# Mutating an antibody Fv against an Amphi-Trp domain-containing protein

A histidine on a target loop sits at the center of this binding site, surrounded by side chains from both the heavy and light chains of an antibody Fv. The target is an Amphi-Trp domain-containing protein, and the surface around its histidine is rich in glutamate and aspartate.

Target sequence: MNADTLQTELEDAGELMVTVEGIDKPLELHIHDTEIGSEKITLELVDGELVFDLDSVAAYWKHQHSLDDYGL

Starting Fv: VH: EVKLVESGGGLVQPGGSLSLSCAASGFTFSRILITWVRQPPGKALEWLALIKSRSNGETTEYSASVKGRFTISRDNSQSILYLQMNALRAEDSATYYCTRYGAGVPGLAYWGQGTTLTVSS VL: DIQMTQSPASLSVSVGETVTITCRATKNDRYELAWYQQKQGRSPQLLVYAADKLEDGVPSRFSGSGSGTQFSLRINSLQSEDFGNYYCQHDNYYQGTFGGGTKLEIK

Predicted structure:
């Protein structure tokens, strides 16, 4: 995956969903917790960091939030 | 443990200047977007400014109420956030907080104790 | 700039009651809606992010809901430690705007 492309998309939306080879669930990246390097991505976690290869990113998309409103 | 400690508040005359500091520890400061929020006595929280991480160019955003008068900056080597405040007015009297987002959380999960600025004529 | 209208401004209620606080944004941009609690003499504490997600350690009696321009915070079975001030915030990662606040007082 191209680092500049991911950085641009993350800056545009503030958050980005990615799939990573070897990680079962999609990850949510935010502008405030993600560092995109030339070879690796570092994602801050509550109790540590997750580091994965940029080349392991298989897909990305912009997160869409949808909530039901029950008329509160 | 994430820690944010504000300092530099005090009493200033209208038109004066003051610089606030926020000492950060327990996380890699240079990687983290940091925000200033203030609260006038007995009033609501007011978002003021943010500065992005080193890898995101340390670019800044300001609320309209302080743009042109306040400057947010960071010293990543010392893990200190600054707020330079110029042309102070009575309405700038408030407790000033530095705050940051939680990991994986689009919300301000960590707050300092605040430092109080009083601008009085 | 986005404006946030929060209501009510104050609420006087008894322990055990259920309360709802509302927030309305002036426009529906890409943004995250958060709720904060501030007890007297303390810094704010994040309760809800992304409109309906509870921050870790927040009791399940709190819940958030809403979308578009209208959002709510619900507190079921109100406890004595829940009295204080509540703020919503619209946050698009580039600017944040707080609502005017709701003071929740014991009756």
């Amino acid at each position: 995956m191209n680092a500049d492309t991911l950085q641009t998309e993350l800056e545009d939306a503030g958050e980005l969903m990615v799939t990573v080879e070897g990680i079962d669930k999609p990850l949510e990246l935010h502008i405030h917790d993600t560092e995109i390097g030339s070879e690796k991505i570092t994602l801050e976690l509550v109790d540590g960091e997750l580091v994965f290869d940029l080349d392991s990113v298989a897909a990305y998309w912009k997160h869409q939030h949808s909530l039901d409103d029950y008329g509160l | 443990e994430v820690k944010l400690v504000e300092s530099g508040g005090g009493l200033v005359q209208p038109g004066g200047s003051l610089s606030l500091s926020c000492a950060a520890s327990g996380f890699t400061f240079s990687r983290i977007l940091i925000t200033w929020v203030r609260q006038p006595p007995g009033k609501a929280l007011e978002w003021l400014a943010l500065i992005k991480s080193r890898s995101n160019g340390e670019t800044t955003e300001y609320s309209a109420s302080v743009k042109g008068r306040f400057t947010i900056s960071r010293d990543n080597s010392q893990s200190i956030l600054y707020l330079q405040m110029n042309a102070l007015r009575a309405e700038d009297s408030a407790t000033y907080y530095c705050t940051r987002y939680g990991a994986g959380v689009p919300g301000l999960a960590y707050w300092g104790q605040g430092t109080t600025l009083t601008v009085s004529s | 700039d986005i404006q946030m209208t929060q209501s009510p401004a104050s609420l006087s209620v008894s322990v055990g009651e259920t309360v709802t606080i509302t927030c309305r944004a002036t426009k529906n941009d890409r943004y995250e809606l958060a709720w904060y609690q501030q007890k007297q003499g303390r810094s704010p504490q994040l309760l809800v992010y992304a409109a309906d997600k509870l921050e870790d350690g927040v009791p399940s009696r709190f819940s958030g809901s809403g979308s578009g321009t209208q959002f709510s915070l619900r507190i079921n079975s109100l406890q004595s430690e829940d009295f204080g001030n509540y703020y919503c915030q619209h946050d698009n990662y580039y600017q944040g705007t707080f609502g005017g606040g709701t003071k929740l007082e014991i009756k």

Residues are numbered sequentially along each chain, without an antibody numbering scheme. Binder residues are marked heavy or light. Every structure and outcome here is a model's prediction, not a laboratory measurement.

At the start, heavy CDR3 makes hydrogen bonds from its backbone to target H32 and D33, while heavy R31 and R100 pair with nearby glutamates. The light chain covers the region from target E11 to E15. Each step mutates the baseline, meaning the best design so far, and is compared with it.

## Step 1: heavy R100H and Y101R

Both mutations lie in heavy CDR3, where R100 forms a salt bridge with target E44 and Y101 rests against target H32. Together they are predicted to disfavor complex formation.

The model cannot place this variant reliably, so its contacts are unknown. Histidine is shorter than arginine and mostly neutral, which may cost the salt bridge, but the lost tyrosine could matter too. The baseline stays.

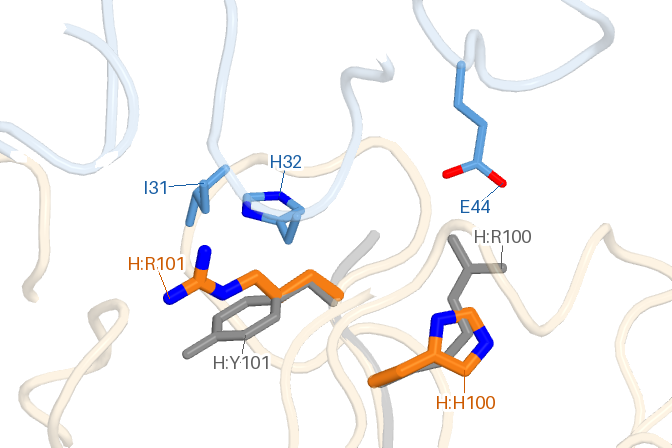
Heavy R100H and Y101R overlaid on the earlier pose, with old side chains in gray, new ones in orange, and target I31, H32 and E44 in blue. The close-ups each come from a single predicted structure, whose polar contacts are dashed; the description keeps to bonds found in a majority of the models.

## Step 2: heavy R100F

Heavy R100, the partner of target E44, now changes alone. Compared with the baseline, R100F produces looser predicted binding.

No dependable pose emerges. Phenylalanine offers a carboxylate neither positive charge nor a conventional hydrogen bond, so loss of the salt bridge is the likely cause. Arginine stays.

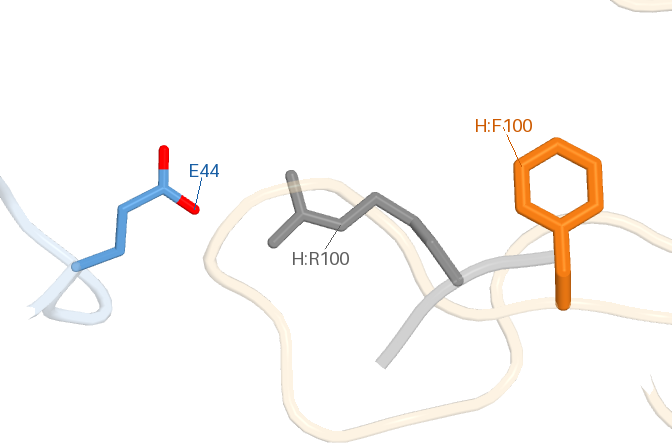
Heavy R100F beside target E44.

## Step 3: heavy G102A and A103V

In heavy CDR3, G102 grazes target H32, and A103 sits against target strand residues E44 and L45. In this binder, G102A with A103V reduces predicted binding.

The new geometry is uncertain. Both mutations add bulk where the loop runs close to the target, which suggests crowding, though either could be responsible. Neither is kept.

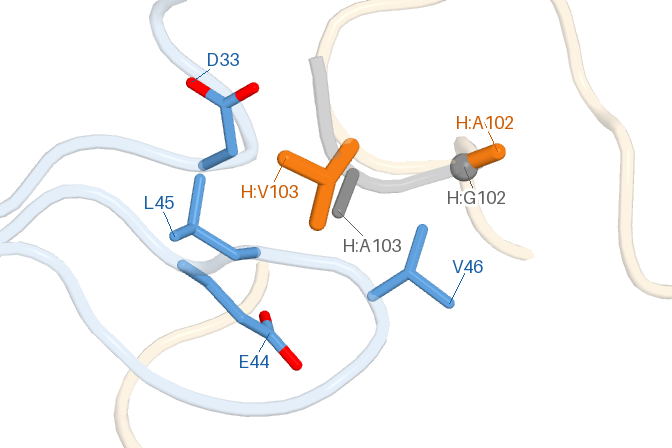
Heavy G102A and A103V near target D33, E44, L45 and V46.

## Step 4: heavy Y101V and light Y94M

Heavy Y101 contacts target H32. Light Y94, in CDR3, lies against target E11 and hydrogen-bonds to its backbone. Replacing them with valine and methionine makes modelled binding weaker.

The variant has no trustworthy placement. Both aromatic rings are gone, and methionine lacks tyrosine's hydroxyl, but these losses cannot be weighed separately. Both tyrosines stay.

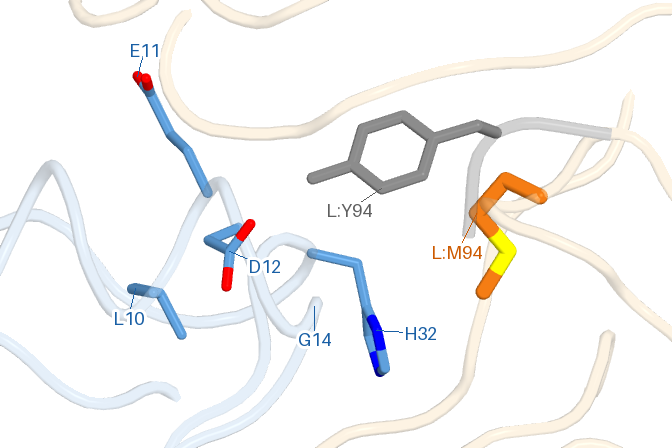
Light Y94M overlaid on the earlier pose, near target L10, E11 and D12.

## Step 5: light Y93H

Light Y93, also in CDR3, spreads across target G14, H30, I31 and H32. From what the model says, Y93H likely diminishes binding.

The new contacts are unresolved. A smaller, more polar ring probably covers this patch less well, so aromatic character alone seems insufficient. The mutation is dropped.

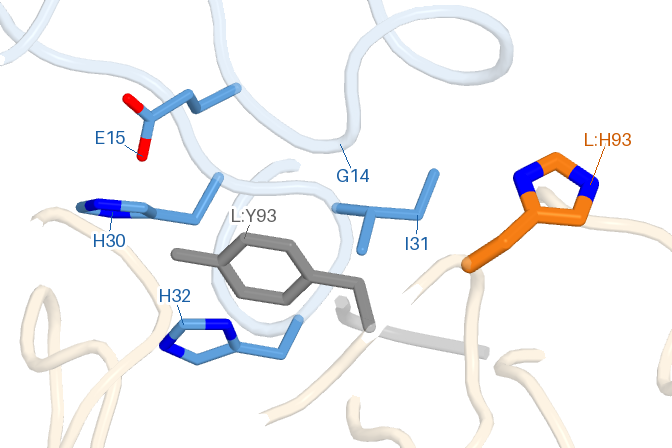
Light Y93H overlaid on the earlier pose, with target G14, E15, H30, I31 and H32.

## Step 6: heavy Y101G

This mutation removes the side chain that heavy Y101 lays against target H32. The binder bearing Y101G is expected to stick to the target worse than the baseline.

The model settles on no clear arrangement. Glycine gives up the ring contact and makes the backbone more flexible, and either could hurt. The baseline is unchanged.

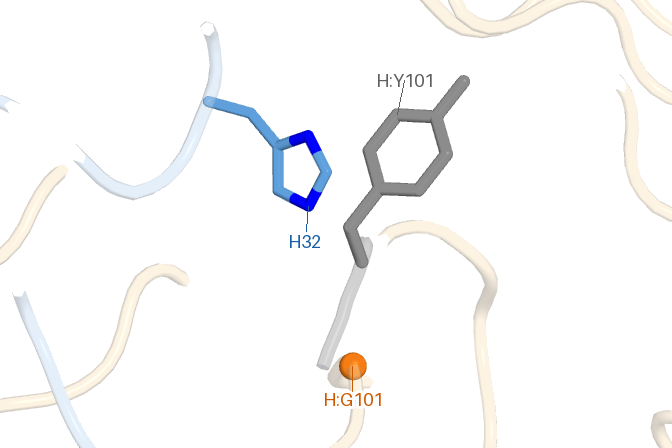
Heavy Y101G beside target H32.

## Step 7: heavy A103H and light Y93T

Heavy A103 touches target E44 and L45, while light Y93 covers target G14 and H30 through H32. A103H with Y93T likely disfavors complex formation in the model.

Neither new side chain can be located with confidence. One may be too large for its space and the other too small for its patch, but their effects are not separable here. Both are discarded.

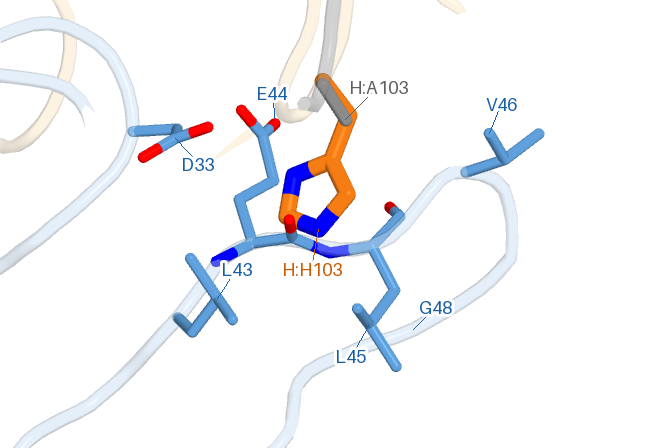
Heavy A103H overlaid on the earlier pose, near target D33, E44, L45 and V46.

## Step 8: heavy R31H and P106N

Heavy R31, in CDR1, forms salt bridges with target E35 and E49. Heavy P106, in CDR3, brushes target H30 and H32. Compared with the baseline, R31H with P106N produces roughly equivalent predicted binding.

The pose is uncertain, so contacts cannot explain why giving up the arginine carries no clear cost. Histidine may be tolerated, or the mutations may offset each other. The starting design remains the baseline.

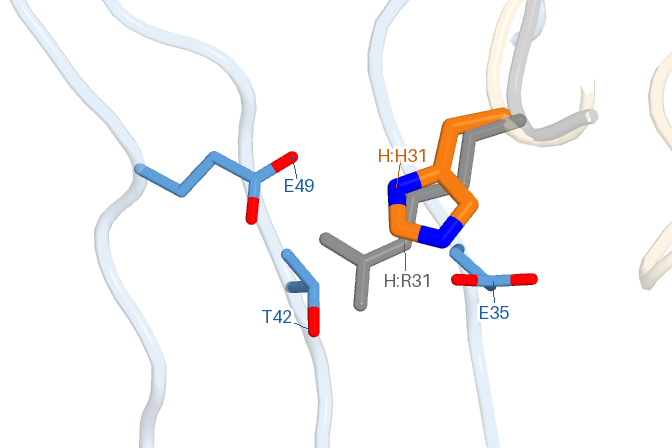
Heavy R31H near target E35, T42 and E49.

## Step 9: heavy L33W

Heavy L33, in CDR1, leans on target H32. In this binder, L33W boosts predicted binding.

Tryptophan reaches target I31 as well as H32. Elsewhere, heavy N56 loses its hydrogen bonds to target Q7 and the I31 backbone, and light Y94 loses its bond to the target E11 backbone. The broad indole ring apparently buries enough surface to outweigh these losses. Heavy L33W joins the baseline.

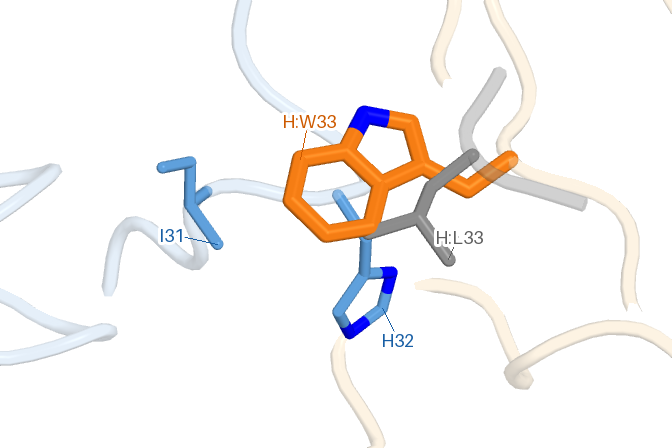
Heavy L33W with target I31 and H32.

## Step 10: heavy A103L

In the new baseline, heavy A103 fits against target E44, L45 and V46. A103L makes computed binding weaker.

There is no reliable structure to inspect. Valine, histidine and leucine here have all appeared in poorer designs, with only leucine tested alone. The simplest inference is that there is little room beyond a methyl group. Alanine stays.

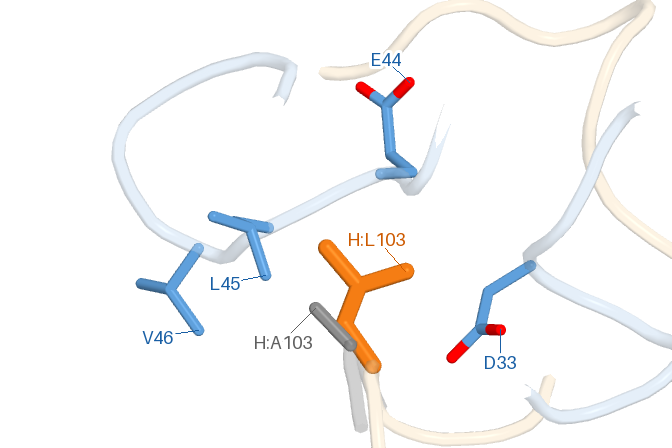
Heavy A103L near target D33, E44, L45 and V46.

## Step 11: heavy G102H

Heavy G102 makes only glancing contact with target H32. From what the model says, G102H likely diminishes binding.

The bound arrangement is unclear. As in step 3, a side chain here may crowd the interface or prevent a backbone shape that glycine allows. A residue with little contact can still be hard to replace. Glycine stays.

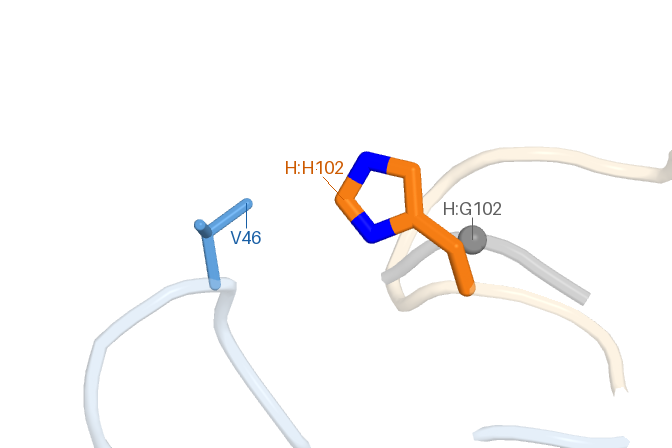
Heavy G102H near target V46.

## Step 12: heavy R31W

Heavy R31 still pairs with target E35 and E49. The binder bearing R31W is predicted to stick to the target far worse than the baseline.

The model finds no convincing placement. A bulky, neutral indole probably suits this acidic patch poorly. Charge may not be the whole explanation, since the smaller, polar histidine is tolerated alongside heavy P106N in step 8. Arginine is retained.

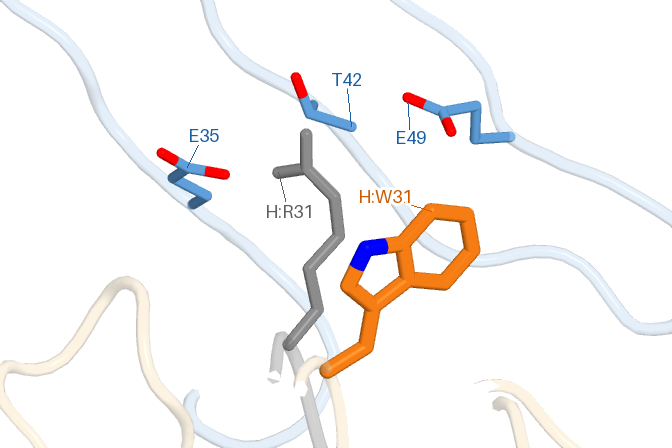
Heavy R31W near target E35, T42 and E49.

## Step 13: heavy N56L and light E32Y

Heavy N56, in CDR2, now only skims target Q7 and I31. Light E32, in CDR1, holds its negative charge close to that of target E15. N56L with E32Y is predicted to favor complex formation by a large margin.

The pose shifts. Heavy L56 rests against target I31, light Y32 lies along target E15 and hydrogen-bonds to it, and light R30 regains a contact with target A13 seen in the starting design. Exchanging repulsion for a hydrogen bond plausibly helps, as does pairing leucine with isoleucine, but neither mutation can take the credit alone. Both join the baseline.

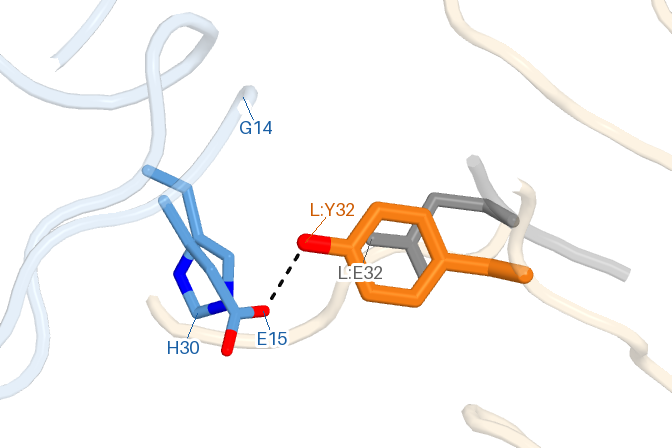
Light E32Y with target G14, E15 and H30.

## Step 14: heavy W33F

Heavy W33 covers target I31 and H32. Compared with the baseline, W33F produces about equivalent modelled binding.

Phenylalanine covers the same residues, and its backbone hydrogen-bonds to that of target H32. Heavy R31 gains contact with target D33, and heavy I32 with target D33 and E44. These additions may make up for the smaller ring, and either aromatic seems to serve. The baseline keeps tryptophan.

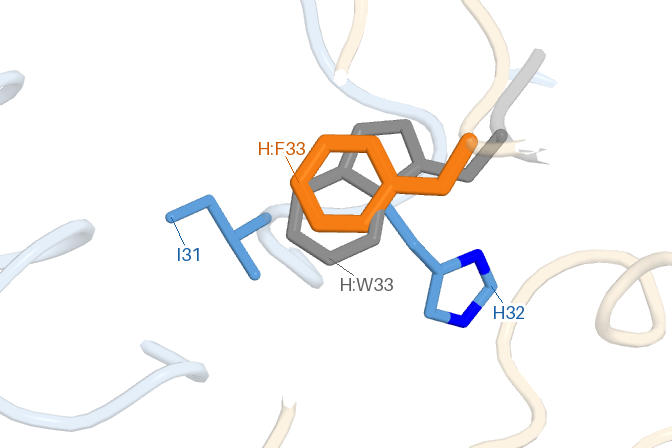
Heavy W33F with target I31 and H32.

## Step 15: heavy Y101P

Heavy Y101 continues to lie against target H32. In this binder, Y101P sharply reduces predicted binding.

Proline still touches target H32, and heavy I32 gains contact with target E44, but the backbone hydrogen bond from heavy V105 to target H32 disappears. Proline may distort the loop. Since designs with arginine, valine or glycine here also fare worse, tyrosine probably supports both packing and loop shape. It stays.

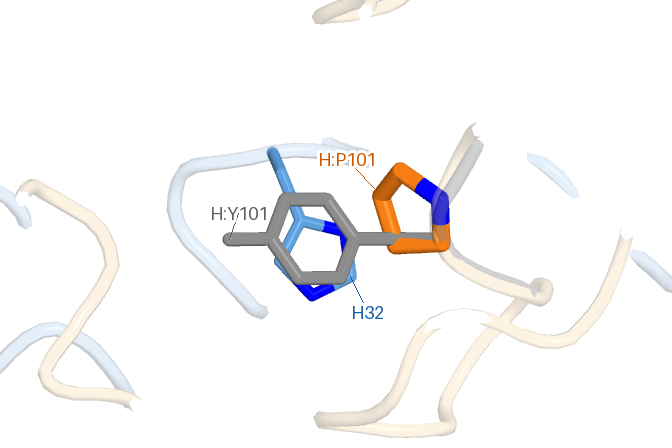
Heavy Y101P beside target H32.

## Step 16: heavy G107A

Heavy G107, toward the end of CDR3, has no persistent contact with the target. G107A makes predicted binding stronger.

Alanine has no such contact either, so the contacts do not explain the gain. One possibility is that it restricts the backbone and steadies the loop in its bound shape. Heavy G107A joins the baseline.

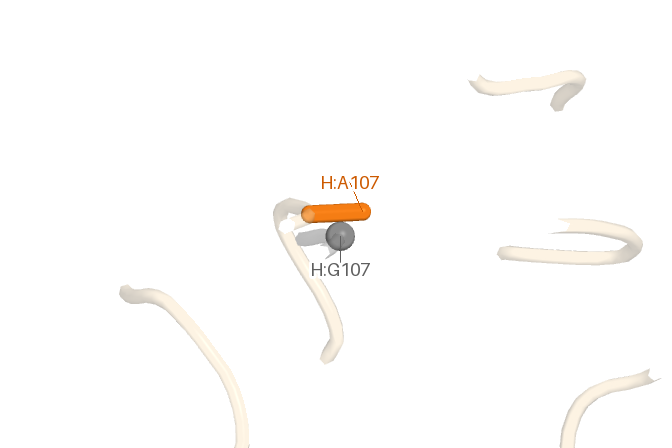
Heavy G107A, with no target residue close enough to be drawn.

## Step 17: light E55L

Light E55, in CDR2, does not consistently reach the target. From what the model says, E55L likely has little or no effect on binding.

Leucine also makes no lasting contact. Removing a negative charge away from the interface seems to offer little, even against an acidic target. The mutation is not carried forward.

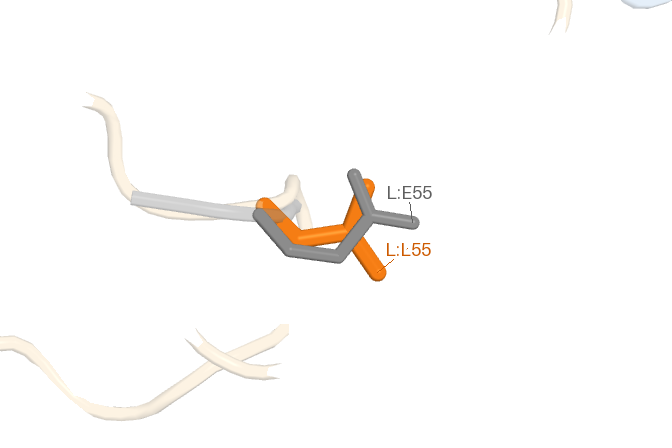
Light E55L, with no target residue near enough to appear.

## The final design: heavy L33W, N56L and G107A with light E32Y

The best design is the baseline set in step 16. Its predicted binding is far better than that of the starting Fv, and the model is confident in its interface.

Final Fv: VH: EVKLVESGGGLVQPGGSLSLSCAASGFTFSRIWITWVRQPPGKALEWLALIKSRSLGETTEYSASVKGRFTISRDNSQSILYLQMNALRAEDSATYYCTRYGAGVPALAYWGQGTTLTVSS VL: DIQMTQSPASLSVSVGETVTITCRATKNDRYYLAWYQQKQGRSPQLLVYAADKLEDGVPSRFSGSGSGTQFSLRINSLQSEDFGNYYCQHDNYYQGTFGGGTKLEIK

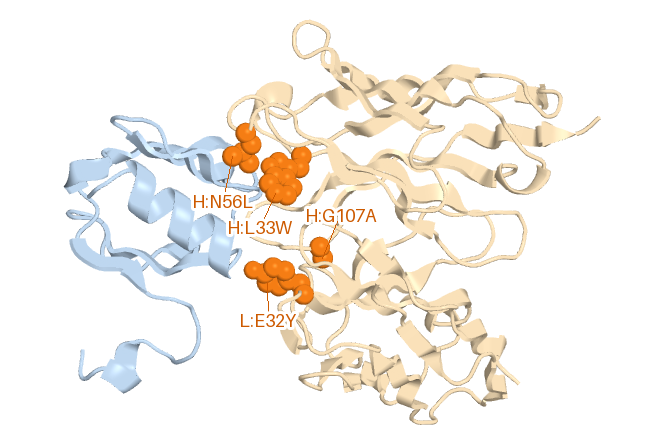
The whole final complex, with the target in pale blue, the binder in pale orange, and side chains that differ from the start as orange spheres.

## What this target wants from a binder

The predictions favor aromatic side chains around target I31 and H32: tryptophan or phenylalanine at heavy 33, and tyrosine at heavy 101 and light 93. In the final model, light Y93 also hydrogen-bonds to target H32.

They also favor a heavy CDR3 that can bring its backbone close. Heavy G102 and V105 make backbone hydrogen bonds to target H32, and heavy G104 does so to target D33. Glycine at heavy 102 and alanine at heavy 103 fare best among the residues tried, and alanine is preferred to glycine at heavy 107.

On the acidic rim, the favored design pairs heavy R100 with target E44 and heavy R31 with target E35 and E49. Tyrosine at light 32, facing target E15, and leucine at heavy 56, against target I31, are supported as a pair.

The predictions argue against added bulk at heavy 102 or 103, proline or glycine at heavy 101, a smaller polar residue at light 93, and large hydrophobic rings in place of heavy R31 or R100. An acidic side chain directly facing target E15 is probably also best avoided.